Designing a minibinder against a dCMP deaminase

The starting design is a small helical protein that lies against loops and short helices of its target, dCMP deaminase from Rhodobacterales. All structures and outcomes here are computer predictions, and none has been tested by experiment.

Target sequence: MADQSTWDARFLQLAETISRWSEDRDFHVGAVIVGADHEIRATGYNGLPRGVASDEPARFDRVSGEKFLWFEHAERNAIYNAARIGVPLRGCTIYINRFPCADCTRAIIQCGMDKIVCPEKPKYDGALDNSFDASEIMIHEAKILFRPDRT

Starting binder: MPQKFLKVFSGHPDNLAYMDAVKAVAEGDVEKLRRVLEVAKEMGAIWGTLEVVIAYVRRYGAPSPEMLEAVRRLVEEFGDEELREMFEEVARQQ

Backbone model:
Amino acid sequence: MADQSTWDARFLQLAETISRWSEDRDFHVGAVIVGADHEIRATGYNGLPRGVASDEPARFDRVSGEKFLWFEHAERNAIYNAARIGVPLRGCTIYINRFPCADCTRAIIQCGMDKIVCPEKPKYDGALDNSFDASEIMIHEAKILFRPDRT
Amino acid sequence: MPQKFLKVFSGHPDNLAYMDAVKAVAEGDVEKLRRVLEVAKEMGAIWGTLEVVIAYVRRYGAPSPEMLEAVRRLVEEFGDEELREMFEEVARQQ
Repeated sequence: MADQSTWDARFLQLAETISRWSEDRDFHVGAVIVGADHEIRATGYNGLPRGVASDEPARFDRVSGEKFLWFEHAERNAIYNAARIGVPLRGCTIYINRFPCADCTRAIIQCGMDKIVCPEKPKYDGALDNSFDASEIMIHEAKILFRPDRT
Repeated sequence: MPQKFLKVFSGHPDNLAYMDAVKAVAEGDVEKLRRVLEVAKEMGAIWGTLEVVIAYVRRYGAPSPEMLEAVRRLVEEFGDEELREMFEEVARQQ
């Protein structure tokens, strides 16, 4: 039987594979939500919402800030994909190929997931008021089990 | 450096690399710019970070010829052909 570190590696690799489906030039993020018996419950990658046109170049323009109005995060897309078909997420583990921002961390907590497996928080030189710092605090206070991907 | 340029990035954690890179360019701090680009590469944000740096230089210029040349070298090191062409167009206008 595979141990937890083997399962963690498998689902992290799957999240990375799914991330490559993203149309974002830069951020390729993938998420896999898994139940207690290692069953996949939902997946997601960052991109435009379903049915929103992806052939409008302005929606990809990061310099103007437009792109940040149109793209949804992988973590929330996985949660919404579960919601669309009524899949419960309480007690699940989310595997992500990136450390989650504060917005996505709040979503993970509020949908009842209690485990996160992803790379360690990025290190910034002198950054102030960092969303990742808030995520780290929320993970601790909400008693989320965090297992880092150490590569 | 103009606060309006940076404002579009505030509140988005993915954009911290963009903001820090622009600040490094504006301050003439080549070592800081390199460190930010290393973090951006780790985050999968390198292309967008360089695009934003080039856009800043297009609009406001580099603070010195030394910083302009440093940006050129870093675009060559971390970027692709598209970014190099984009930078050379901007550099000719300086």

The binder's first helix and the loop before it rest on the target's F27, F68, Y124 and F132, while binder Y18 hydrogen-bonds to target R62. Helix 2 brings V39 and M43 against target Y124. In helix 3, the backbone at W47 and G48 hydrogen-bonds to target D26, and E51 forms a salt bridge with target R62. Binder D80 and E82 pair with target R25.

Each round makes substitutions in the binder and compares the result with the parent sequence, the best design so far.

Round 1. What's the binding verdict on Y18->V/A45->L/I46->Y? Prediction: unfavorable, with weaker binding. Y18 in helix 1 hydrogen-bonds to target R62 and packs against R62 and F68, whereas the short valine holds no lasting contact. In helix 3, L45 still meets target F27, and position 46 only grazes target D26 either way. Losing the tyrosine is the likeliest cost, though the substitutions are not tested separately. The parent sequence stays.

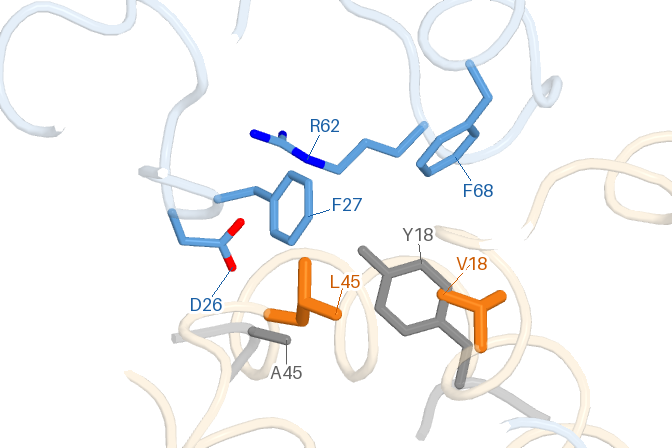
Y18->V and A45->L near target D26, F27, R62 and F68, with old side chains in gray, new ones in orange and target residues in blue. Throughout, dashed lines are the polar contacts of just the one model drawn; the description keeps to bonds found in a majority of the models.

Round 2. What is the expected binding outcome of E51->D? Prediction: probably diminished binding. From helix 3, E51 forms a salt bridge with target R62 and leans on V63, although it also lies near the like-charged target D61. Aspartate only brushes R62 and V63. It keeps the charge but is one carbon shorter, so reach appears to matter. The substitution is dropped.

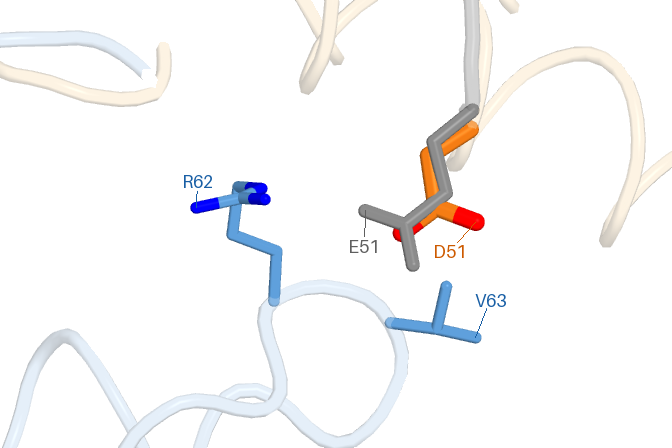
E51->D beside target R62 and V63.

Round 3. Does V90->A leave binding intact? Prediction: yes, essentially untouched. Position 90 lies in helix 5, and neither side chain makes lasting contact with the target, which fits the neutral result. The parent sequence is kept.

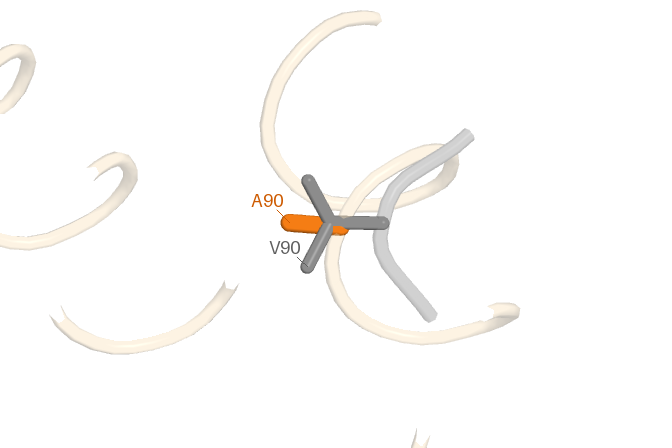
V90->A, with no target residue near enough to be drawn.

Round 4. How would M43->A/D80->N change the binder's engagement with the target? Prediction: it greatly weakens engagement. M43 in helix 2 packs against target Y124 and makes a backbone hydrogen bond to R98, while the loop residue D80 pairs with target R25. The variant cannot be placed reliably, so its contacts are unknown. Alanine removes a long nonpolar side chain and asparagine removes a charge, and either could be responsible. Both are discarded.

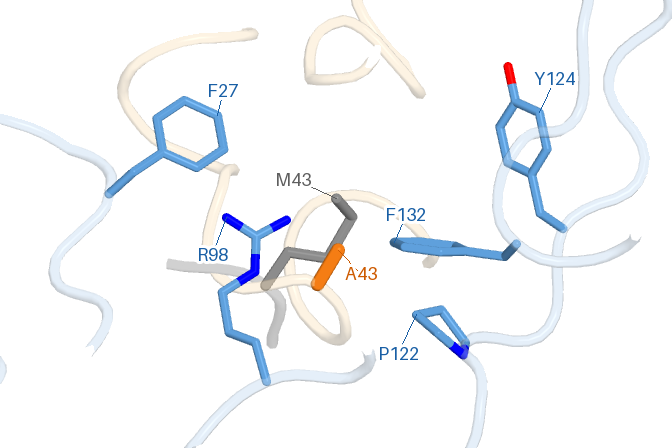
M43->A among target F27, R98, P122, Y124 and F132.

Round 5. What's the binding verdict on D14->L/Y18->E/G48->E? Prediction: very unfavorable, with much weaker binding. In the parent sequence, D14 in helix 1 touches target F27, Y18 holds target R62 and F68, and the backbone of G48 bonds to target D26. The variant settles into no trustworthy position. Losing the tyrosine ring may hurt, and glutamate at 48 could crowd or repel D26, but these remain inferences. Nothing is carried forward.

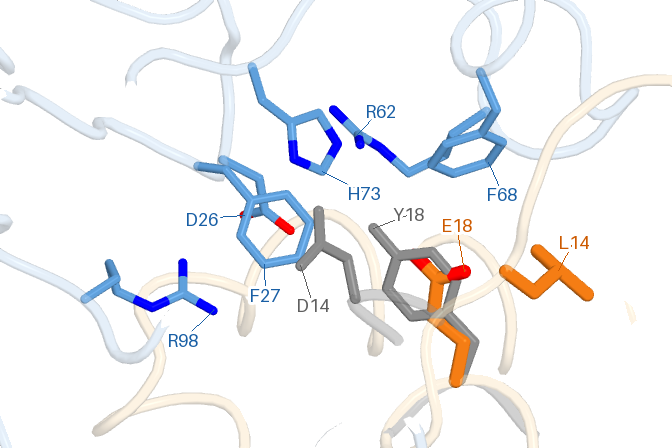
Y18->E and D14->L near target D26, F27, R62, F68, H73 and R98.

Round 6. What is the expected binding outcome of F9->Y/N15->E? Prediction: probably much improved binding. In the opening loop, F9 touches target F68, and tyrosine extends that contact to G65 and L69. Position 15 in helix 1 packs against F68 both before and after. Nearby, binder P13 exchanges target S131 for F27, and binder D14 gains a salt bridge to target K67, though it also approaches the acidic D24. Helix 1 seems to seat better as a whole. This variant becomes the parent sequence.

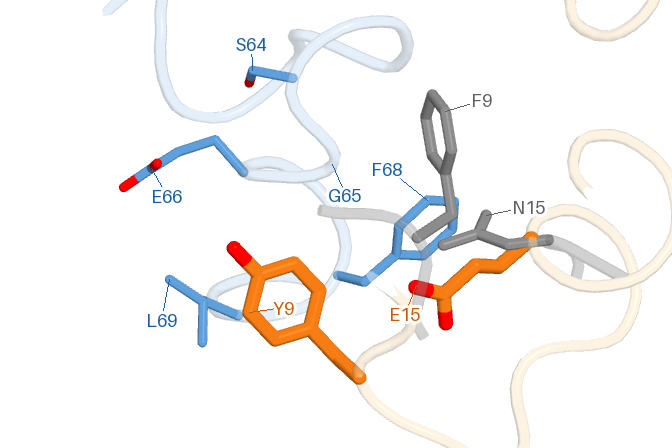
F9->Y and N15->E beside target S64, G65, E66, F68 and L69.

Round 7. Does E15->D/I46->L leave binding intact? Prediction: no, it severely impairs binding. D15 still touches target F68. However, the backbone of I46 hydrogen-bonds to target D26 in the parent sequence, and L46 hardly reaches that residue. Binder W47 also stops packing on D26, and P13 leaves target F27. These conservative substitutions apparently loosen the hold on that target loop, though the blame cannot be divided. Neither is kept.

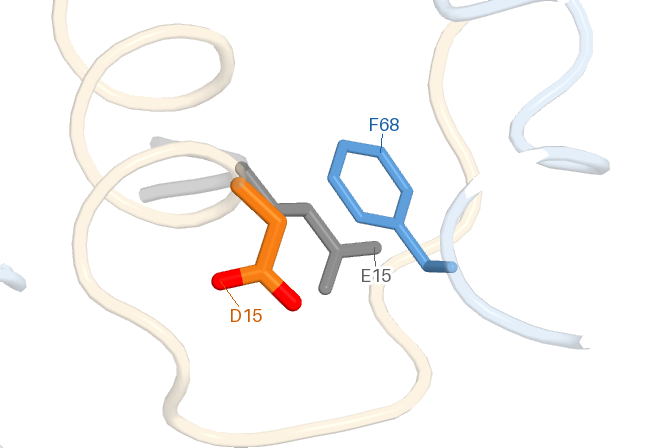
E15->D next to target F68.

Round 8. How would A17->L/M19->E/E85->R change the binder's engagement with the target? Prediction: it strengthens engagement. In helix 1, A17 only grazes target L128, while leucine reaches far enough to pack against Y124. M19 gives up a marginal touch on target A127, and position 85 in helix 5 stays off the interface. Binder G44 gains a backbone-to-backbone hydrogen bond with target F27, which binder A45 now packs against. Leucine is the most plausible contributor, and all three substitutions enter the parent sequence.

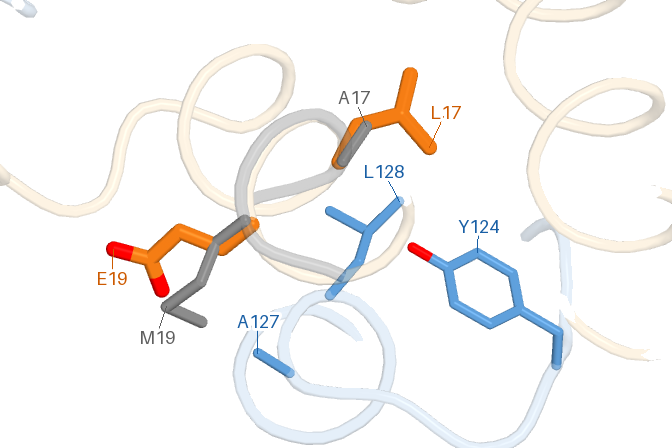
A17->L and M19->E near target Y124, A127 and L128.

Round 9. What's the binding verdict on Y9->I? Prediction: unfavorable, with weaker binding. Isoleucine keeps the loop's contacts with target G65 and L69 but loses F68. Farther away, binder D20 loses its hydrogen bond to the backbone of target L128. Both phenylalanine and tyrosine reach F68, which suggests that a ring suits this spot better than a short branched chain. Y9 stays.

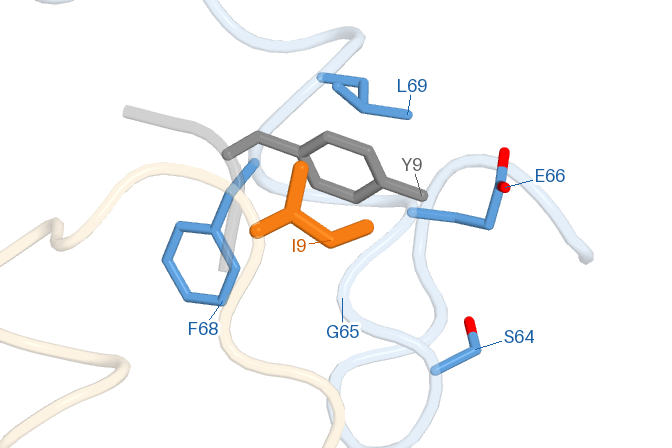
Y9->I beside target S64, G65, E66, F68 and L69.

Round 10. What is the expected binding outcome of L17->T? Prediction: probably much diminished binding. Threonine loses leucine's packing against target Y124 and merely skims L128, much as alanine did. Binder V39 also lets go of target P122, and A45 of target F27. This single substitution supports the idea that position 17 needs a sizable nonpolar side chain. Leucine is retained.

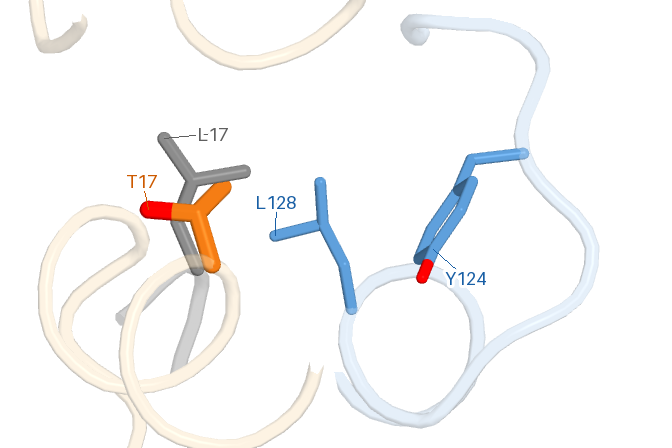
L17->T near target Y124 and L128.

Round 11. Does E15->N leave binding intact? Prediction: no, it badly impairs binding. Restoring the starting residue isolates position 15 and suggests that glutamate matters to the gain in round 6. Both side chains pack against target F68, so their own contacts do not explain the difference. Binder P13 loses target F27, and D20 loses target G126 and A127, hinting that glutamate helps position helix 1. E15 remains.

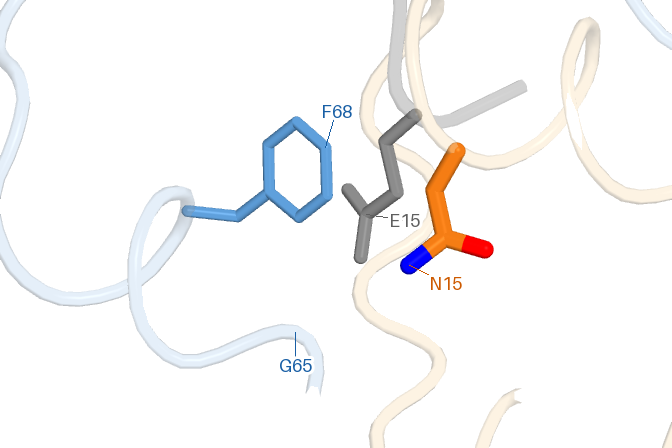
E15->N next to target G65 and F68.

Round 12. How would V36->L/W47->Q/E82->W change the binder's engagement with the target? Prediction: it weakens engagement sharply. Position 36 in helix 2 meets target Y124 either way, but binder L17 loses its own contact there. Q47 keeps the backbone bond and packing with target D26, yet lacks tryptophan's contact with R25. W82 gives up the salt bridge from helix 5 to the same arginine. Uncovering R25 is a plausible cause, as is crowding at Y124. The parent sequence stands.

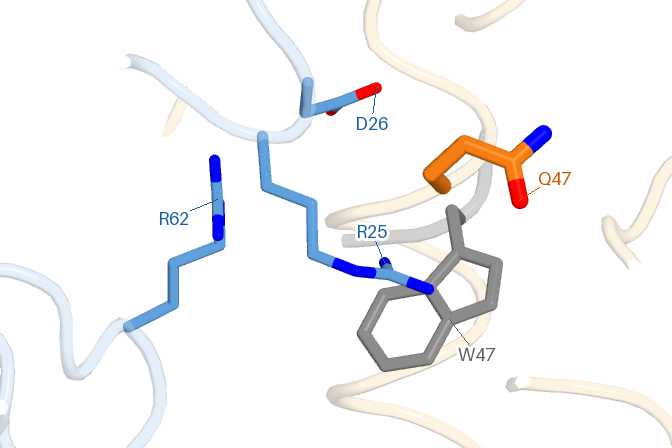
W47->Q near target R25, D26 and R62.

Round 13. What's the binding verdict on P13->I/G48->L? Prediction: strongly unfavorable, with far weaker binding. P13, at the start of helix 1, nestles among target F27, C101 and F132, while G48 bonds through its backbone to target D26. No dependable arrangement emerges for the variant. Both sites may lack room for a larger residue, and proline may also help shape the helix start. Both substitutions are set aside.

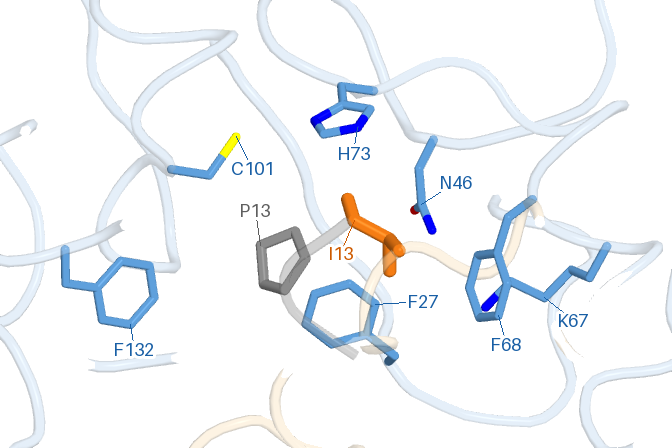
P13->I among target F27, N46, K67, F68, H73, C101 and F132.

Round 14. What is the expected binding outcome of F5->A? Prediction: probably improved binding. F5, in the opening loop, scarcely touches target V63, and alanine makes no lasting contact. Binder L17 adds packing against target L128, while Y9 loses target L69 and D20 loses its bond to the L128 backbone. These mixed shifts offer no clear explanation for the gain. A5 joins the parent sequence.

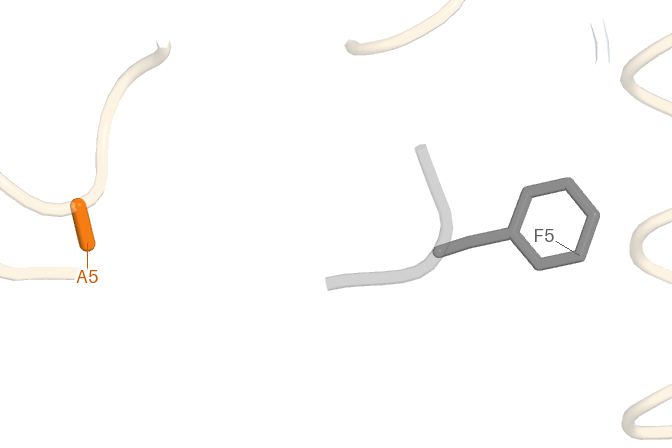
F5->A, with no target residue close enough to appear.

Round 15. Does D14->E/A45->I/W47->Y leave binding intact? Prediction: no, it greatly impairs binding. E14 keeps aspartate's contacts, including the salt bridge to target K67, and I45 adds target D26 to its contact with F27. Y47 retains the backbone bond to D26 but loses tryptophan's packing on R25 and D26. Binder P13 also slips off F27. Losing the broad tryptophan ring may matter, as may extra bulk near F27. The parent sequence is unchanged.

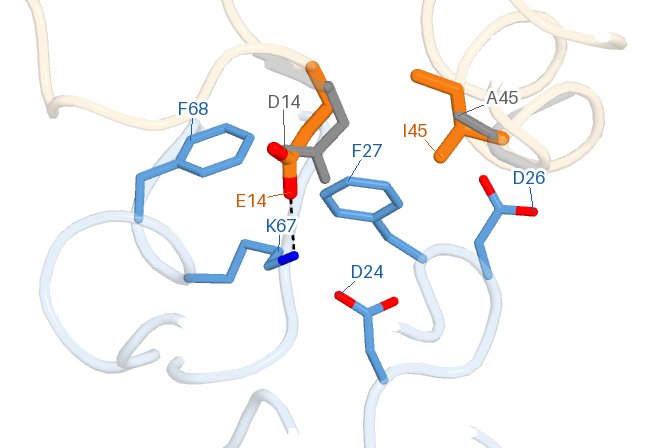
D14->E and A45->I near target D24, D26, F27, K67 and F68.

The best design is the one from round 14, carrying F5->A/F9->Y/N15->E/A17->L/M19->E/E85->R. It is predicted to bind far better than the starting design, and its interface is modelled with confidence.

Final binder: MPQKALKVYSGHPDELLYEDAVKAVAEGDVEKLRRVLEVAKEMGAIWGTLEVVIAYVRRYGAPSPEMLEAVRRLVEEFGDEELRRMFEEVARQQ

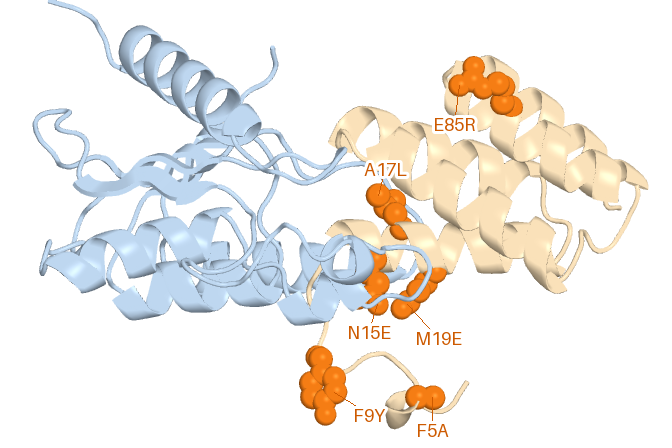
The final complex, with the target in pale blue, the binder in pale orange and side chains that differ from the start as orange spheres.

What does this target want from a binder? The predictions favor a first helix seated against the target's aromatic residues. Single substitutions give the firmest guidance: glutamate at binder position 15 beside target F68, leucine at 17 against target Y124 and L128, and glutamate at 51 to reach target R62. Tyrosine is preferred over isoleucine at 9, although it is not among the final model's main contacts, and alanine is preferred over phenylalanine at 5.

Evidence from combined substitutions is less certain. It favors keeping compact P13 among target F27, C101 and F132, aromatic Y18 against target R62 and F68, and the long nonpolar M43 against target F27, P122 and L128. It also favors G48 beside target D26, with the broad W47 and acidic D80 and E82 around target R25. The predictions argue against shortening the side chains at 15, 17 and 51, adding bulk where helix 3 meets target D26 and F27, or removing the binder's partners for target R25 and R62.